A glutamate on one helix of the target was the most distinctive residue of this site: the starting nanobody reached it with both lysine and arginine, and with tyrosine and leucine as well. The target was a putative TetR family transcriptional regulator from Gordoniaceae, possibly just one domain. All structures and outcomes here were computed rather than measured, so every statement about binding is a prediction.

Target: MVAQAQTRRRIKEIGRQMLLDEGYTAASIASIAEEAGFTTGAFYSNFTSKAQLTLEVLADLQQECQDELADILAAPADADVIDRLHTWCNRLLDSGWPRLELEFALSIRGDDELVATEGDRNREAVNGLAPLIAERLPVPSTGPFAAENVAEMILNMAFGIAVRNVIDPRVTADGIFESIRTVMSAQVADG

Starting nanobody: QVQLVESGGGLVQAGGSLRLSCAASRRTGSIKAMAWFRQAPGKEREFVAKIRWGSGYTTYGDSVKGRFTISRDKGKNTVYLQMDSLKPEDTAVYYCAATSGYVLIRSEHEVDYWGQGTQVTVSS

A model of the two together, with the target as the first chain:
């Protein structure tokens, strides 16, 4: 029990590092097990497949992202919070996470159960972000700019930036945050 | 913590039908999928059917495909198993299962919560 829990944690830790560094296709079960100090048999005792390991890694990354965002937004809204969000977004782009998300999504096409499972995780990302928006922005309770729809827009934009960053590293969060700062300056002048 | 309560088991003749229910004792907000497993005497627990809570996507074990239907009622926090064309081989204790993780339930190792089980007996 305790020894297997430690083995599972180690395999997941090494698998996460290799998935982020090498991508889904290149990170093999054999290489993950070997780097963790275990056999492929030990891998399969803990994870039924590389896809199962990857689902757990992506779910952990999503939860960590949501927790970090909530912590940043817990502070009073000001220029410092915007600067922290800006730095944080660019760190996420550099982490390997967006490339892993894209590669996994494309690798699981044709497996309806994996697609459905990932679809549920992506819907939960919207559901996790929407309350944070509703707490911080004066959004209407219904309509196209209600918190859930704003969350959808933000996530679609983040995916767009992430996809483009894969082939053009100069595409970052900088443009979005310059726009945010401009809008904030205009709102201060009006109010 | 989630508590799962099965109901609807019983004795039925071969060719008959039975509907199992499994109610979660509280909100299923943390539950990502629910499933049914079964265990015949002297055999290992085997996967029967699963449903993703969000999307409603369903998967069935080979031995029950085409005969059993899993469904859910999110408003009642309940999953159902409609069992048609029952065979004596379907005799087992049926267990409701749930997971809070984004996992593919393939075996009992992926299950976070188990019900106590309900007996289904199919007489010839």
């Amino acid at each position: 029990m305790v020894a297997q829990a430690q083995t599972r944690r180690r395999i997941k830790e090494i698998g996460r590092q290799m998935l982020l560094d090498e991508g889904y296709t290149a990170a093999s079960i054999a290489s993950i097990a070997e780097e963790a100090g275990f056999t492929t048999g030990a891998f399969y005792s803990n994870f039924t497949s590389k896809a199962q390991l990857t689902l757990e890694v992506l779910a952990d990354l999503q939860q960590e992202c949501q927790d970090e965002l909530a912590d940043i937004l817990a502070a009073p809204a000001d220029a410092d919070v915007i600067d922290r969000l800006h730095t944080w977004c660019n760190r996420l782009l550099d982490s390997g996470w967006p490339r892993l998300e894209l590669e996994f999504a494309l690798s699981i096409r044709g497996d309806d159960e994996l697609v459905a499972t990932e679809g549920d995780r992506n819907r939960e990302a919207v559901n996790g972000l929407a309350p944070l928006i509703a707490e911080r922005l004066p959004v209407p309770s219904t309509g196209p700019f209600a918190a859930e729809n704003v969350a959808e827009m933000i996530l679609n934009m983040a995916f767009g930036i992430a996809v483009r960053n894969v082939i053009d590293p100069r595409v970052t969060a900088d443009g979005i945050f310059e726009s945010i700062r401009t809008v904030m300056s205009a709102q201060v002048a009006d109010g | 913590q989630v508590q799962l309560v099965e109901s609807g088991g019983g004795l039925v003749q071969a060719g008959g039908s039975l509907r199992l229910s499994c109610a979660a004792s509280r909100r299923t907000g943390s539950i990502k999928a629910m499933a049914w497993f079964r265990q015949a005497p002297g055999k290992e627990r085997e996967f029967v059917a699963k449903i993703r809570w969000g999307s409603g996507y369903t998967t069935y074990g080979d031995s029950v495909k085409g005969r059993f239907t899993i469904s859910r009622d999110k408003g009642k926090n309940t999953v159902y198993l409609q069992m048609d064309s029952l065979k004596p081989e379907d005799t087992a204790v049926y267990y409701c299962a749930a997971t809070s993780g984004y996992v593919l339930i393939r075996s009992e190792h992926e299950v976070d919560y188990w019900g106590q089980g309900t007996q289904v007996t199919v007489s010839s």

That glutamate was the target's E113, in an acidic, largely helical site that also included E56, D112, D120 and E124. Numbering runs sequentially along each chain, not by an antibody scheme. Swaps were always in the binder, and each trial was compared with the best design so far, the reference.

## Trial 1: Positions 52, 55 and 110

R52K and S55N in CDR2 came with E110I in CDR3. R52 had rested on target T117 and formed a salt bridge with D120, S55 had made a backbone hydrogen bond with D120, and E110 had grazed T48. The variant ranked far worse. It had no reliable pose, so no swap could be singled out.

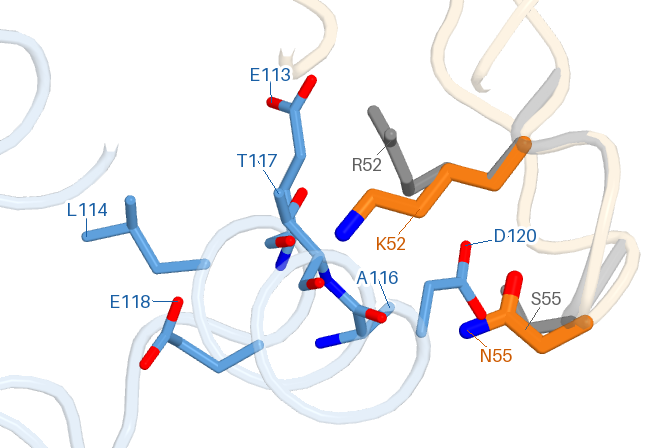
R52K and S55N laid onto the earlier pose near E113, T117 and D120, with old side chains gray, new ones orange and target residues blue. Each close-up shows one of several predicted models, with close polar atoms joined by dashes; a bond that most other predictions lack is treated as absent in the text.

## Trial 2: Positions 102 and 104

Y102I and L104M changed CDR3. Y102 had lain against target A59, T117, D120, R121 and E124. L104 had touched L55, E113, L114 and T117, with a backbone hydrogen bond to Q52. The pair was predicted to be strongly deleterious. The model could not place the binder confidently, perhaps because isoleucine cannot cover a ring's broad footprint, though methionine may have contributed.

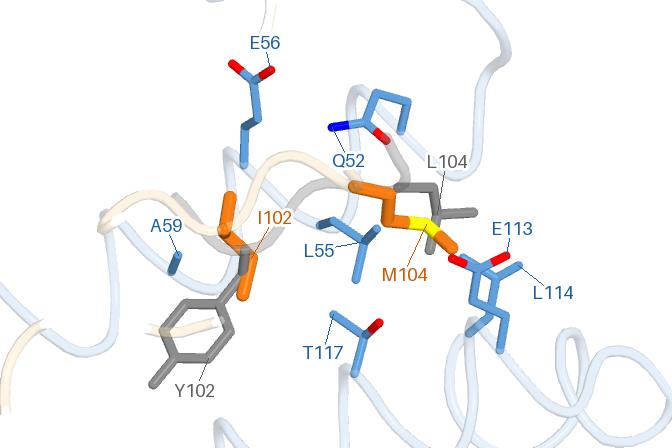
Y102I and L104M beside target Q52, L55, A59, E113 and T117.

## Trial 3: Positions 59 and 106

T59H replaced a CDR2 residue that brushed target E113, and R106N a CDR3 residue salt-bridged to it. The result was predicted to be neutral, and the reference stayed. H59 made no lasting contact, while N106 hydrogen-bonded to T48 and neighboring contacts shifted. This salt bridge seemed replaceable, possibly because binder K50 still paired with E113.

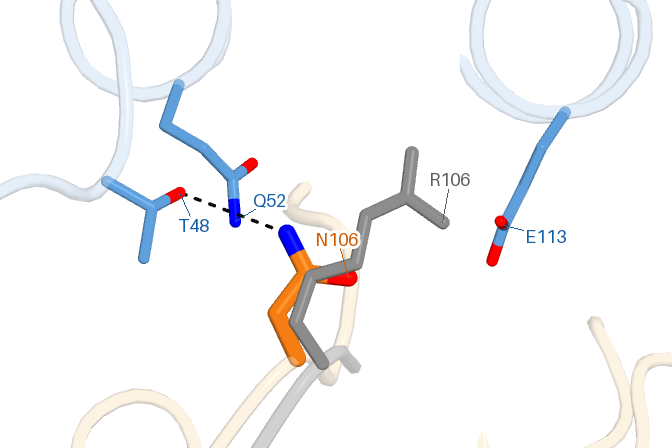
R106N with target T48, Q52 and E113.

## Trial 4: Position 32

K32Y, alone, replaced the CDR1 lysine that formed a salt bridge with target E124. By the model, binding became much less likely. No dependable pose emerged, suggesting that the charge pair mattered or that the ring did not fit.

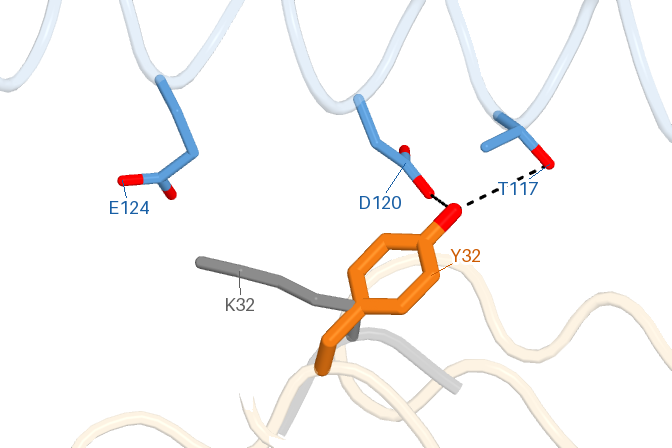
K32Y near target T117, D120 and E124.

## Trial 5: Position 52

R52L exchanged the arginine that met target T117 and D120 for a shorter, nonpolar residue. It ranked better and became the reference. L52 nestled against A116 and T117, and the backbone of binder G54 gained a hydrogen bond to D120. Leucine probably suited those small, methyl-bearing side chains, while D120 found another partner.

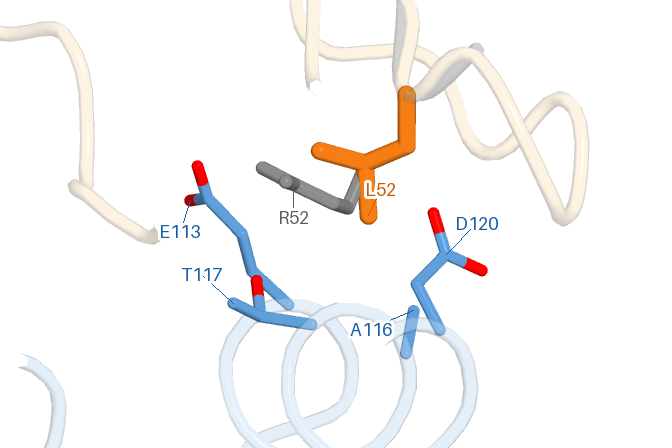
R52L beside target A116, T117 and D120.

## Trial 6: Position 55

S55T added a methyl group to the serine whose backbone and side chain now both hydrogen-bonded to target D120. The swap was predicted to be deleterious. T55 kept those bonds and added packing against D120, so the contacts did not explain the decline. Branching may have strained the loop.

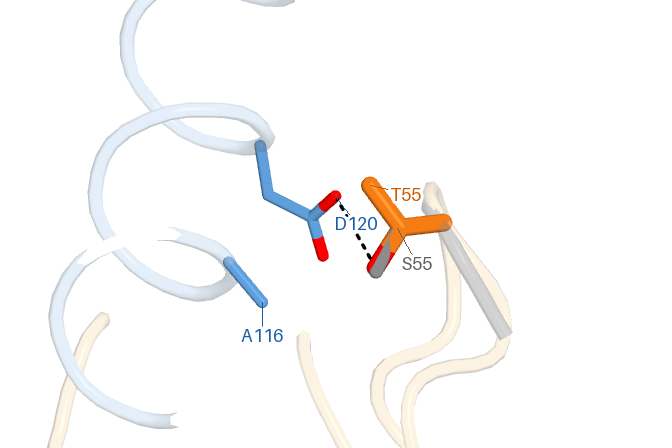
S55T with target A116 and D120.

## Trial 7: Positions 55, 103 and 104

S55F, V103Y and L104A came together. S55 had bonded to target D120, V103 had touched Q52 and E56, and L104 had met Q52, L55, E113 and L114. The design ranked far worse. Its placement was uncertain, and a lost hydroxyl, added bulk or the shortened leucine could each have been responsible.

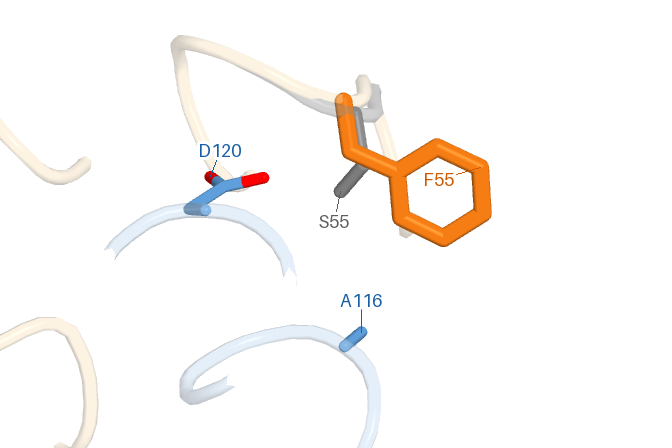
S55F laid onto the earlier pose near target A116 and D120.

## Trial 8: Positions 32, 52 and 57

K32A, L52V and Y57R altered the lysine paired with target E124, the leucine on A116 and T117, and the CDR2 ring lying over D112, E113 and A116. This variant was much less likely to bind, by the model. It gave no trustworthy pose. Losing the lysine may have hurt, as in trial 4, but the effects were inseparable.

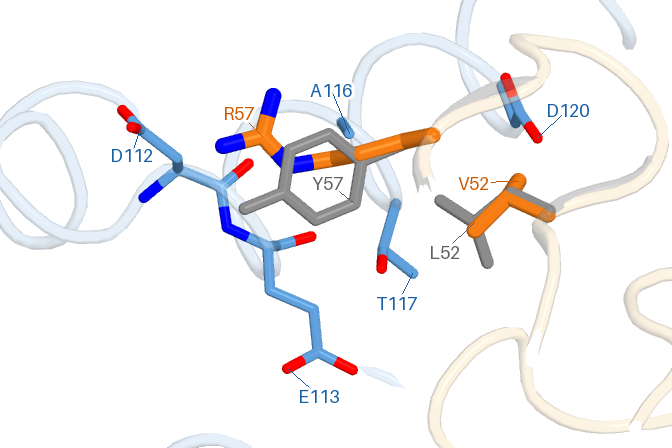
Y57R and L52V laid onto the earlier pose near target D112, E113, A116 and T117.

## Trial 9: Positions 50 and 57

Y57R was tried with K50P, replacing the ring over target D112, E113 and A116 and the lysine salt-bridged to E113. The combination was predicted to be strongly deleterious. Again the pose was unresolved. Arginine might have lacked the ring's packing surface, while proline removed a charge and could have distorted the strand.

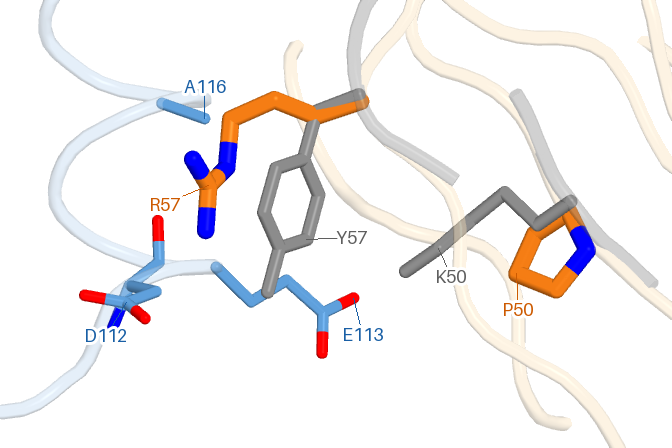
Y57R and K50P laid onto the earlier pose near target D112, E113 and A116.

## Trial 10: Positions 52 and 107

L52N replaced the leucine on target A116 and T117, and S107L a CDR3 serine without stable contacts. The pair ranked better and was carried forward. N52 hydrogen-bonded to T117 and D120, while L107 skimmed Y44, S45, N46 and T48. Binder T59 engaged E113 and H109 reached R8, although G54 lost its bond to D120. Either the new polar contacts or the wider CDR3 footprint might have helped.

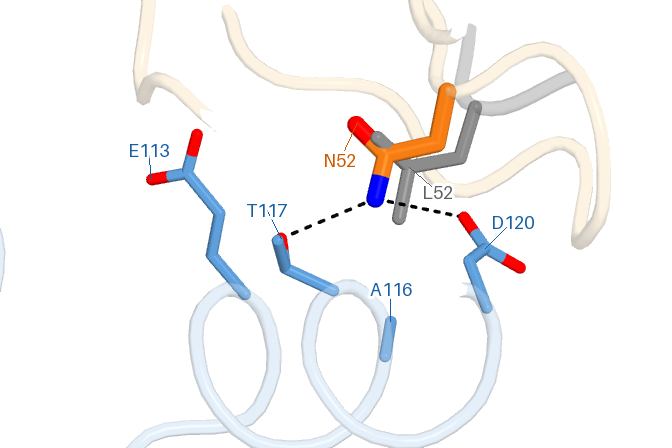
L52N with target A116, T117 and D120.

## Trial 11: Positions 50 and 102

K50R and Y102W enlarged the partner of target E113 and the ring on A59, T117, D120 and R121. Together they were predicted to be beneficial, giving a new reference. R50 kept the salt bridge. W102 also reached E124 and L55, the latter no longer touched by binder L104, and made a backbone hydrogen bond with Q52. The larger ring plausibly spanned the helices better, though neither swap was tested alone.

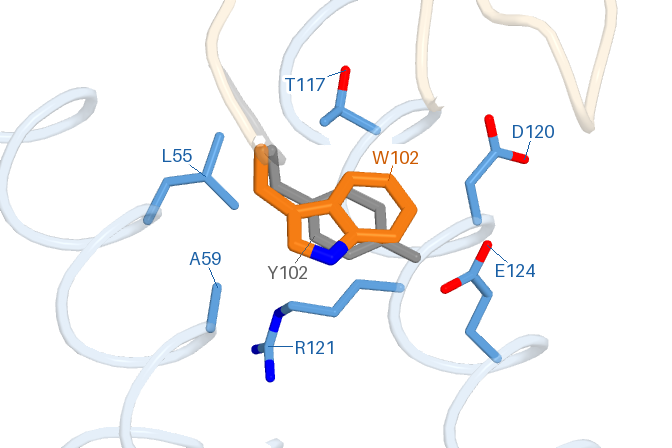
Y102W among target L55, A59, T117, D120, R121 and E124.

## Trial 12: Positions 32, 50 and 104

K32S and R50I removed the charges paired with target E124 and E113, while L104Y replaced the leucine contacting Q52, E113, L114 and T117. The variant ranked far worse. With no credible pose, the cause remained open: poorer charge matching and crowding by tyrosine were both plausible.

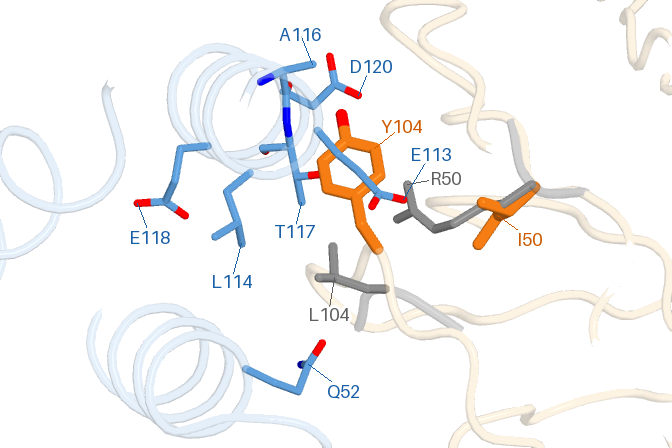
L104Y and R50I laid onto the earlier pose near target Q52, E113, L114 and T117.

## Trial 13: Positions 52, 57 and 103

N52L, Y57F and V103T changed the asparagine bonded to target T117 and D120, the ring over D112, E113 and A116, and the valine against Q52 and E56. The model made this design more likely to bind, and it became the reference. L52 lay against A116, T117 and D120, F57 kept the ring's contacts, and T103 retained only E56. Binder G54 regained D120, and R50 hydrogen-bonded to T117, which W102 no longer touched. The tyrosine hydroxyl thus appeared dispensable, although credit for the gain could not be assigned.

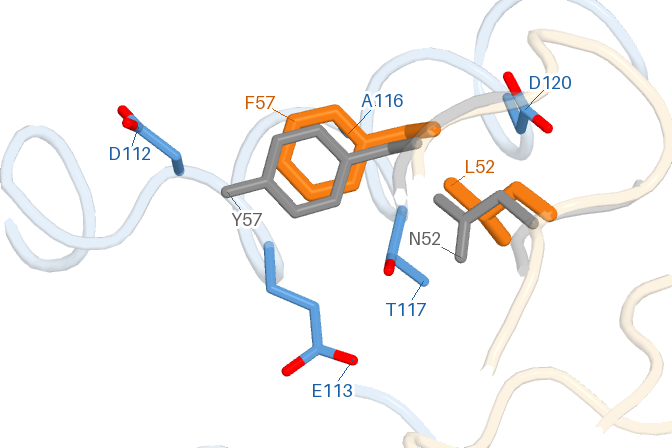
Y57F and N52L with target D112, E113, A116, T117 and D120.

## Trial 14: Position 57

F57I, alone, replaced the ring on target D112, E113 and A116 with a branched aliphatic side chain. It was predicted to be strongly deleterious. The binder had no convincing pose. Since tyrosine and phenylalanine both served here, a flat aromatic face probably mattered more than hydrophobicity alone.

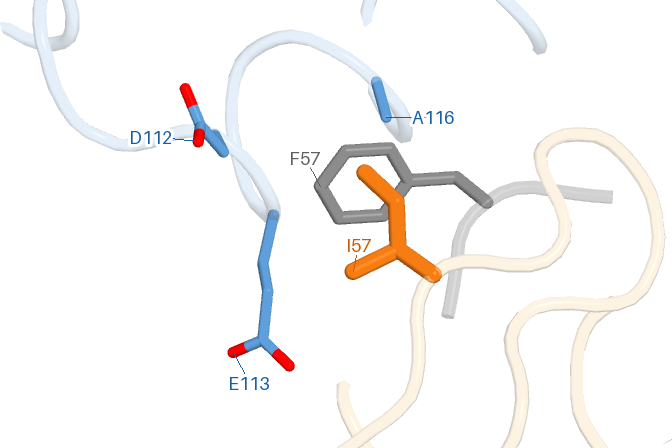
F57I beside target D112, E113 and A116.

## Trial 15: Positions 59 and 103

T59F and T103I replaced the threonine hydrogen-bonded to target E113 and the one touching E56. The pair ranked far worse. Both new residues touched the same partners, but position 59 lost its hydrogen bond. Binder L104 gained T117, whereas R50 lost T117, L52 lost D120 and H109 lost its packing on R8. Added nonpolar bulk beside these glutamates may have unsettled the interface.

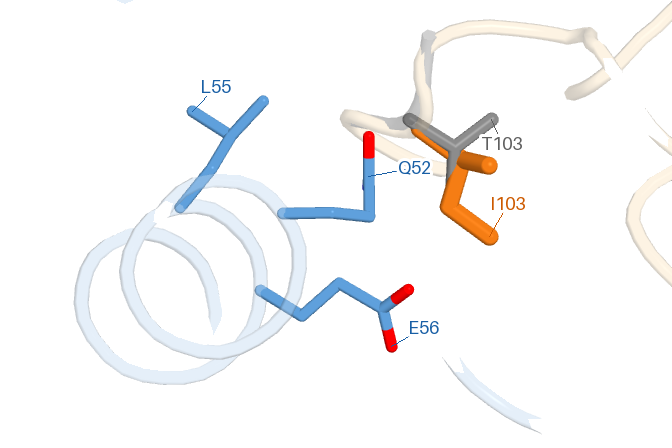
T103I near target Q52, L55 and E56.

## What the predictions favor

The best design came from trial 13. It carried K50R, R52L, Y57F, Y102W, V103T and S107L, ranked far better than the start, and had a confidently modelled interface.

Final nanobody: QVQLVESGGGLVQAGGSLRLSCAASRRTGSIKAMAWFRQAPGKEREFVARILWGSGFTTYGDSVKGRFTISRDKGKNTVYLQMDSLKPEDTAVYYCAATSGWTLIRLEHEVDYWGQGTQVTVSS

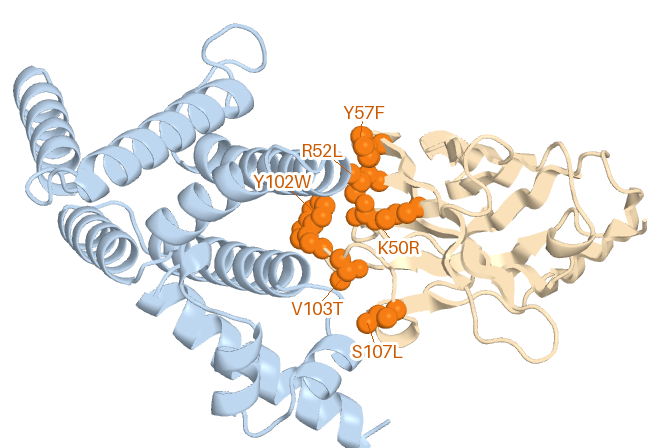
The final complex, with the target pale blue, the binder pale orange and side chains that differ from the start as orange spheres.

The predictions favor positive charges at binder positions 32 and 50, facing target E124 and E113. They favor aromatic rings at 57, over D112, E113 and A116, and at 102, where tryptophan reached from L55 to E124. At 52, leucine was preferred to arginine and asparagine also served, while S55 and the G54 backbone supplied hydrogen bonds to D120. L104 sat against E113 and L114, threonines at 59 and 103 met E113 and E56, and L107 and H109 extended the interface toward N46, T48 and R8.

Single swaps argue against tyrosine at 32, threonine at 55 and isoleucine at 57. Less certainly, because they came in combinations, the predictions discourage removing the charge at 50 or the ring at 102, replacing L104, and putting larger nonpolar residues at 59 and 103.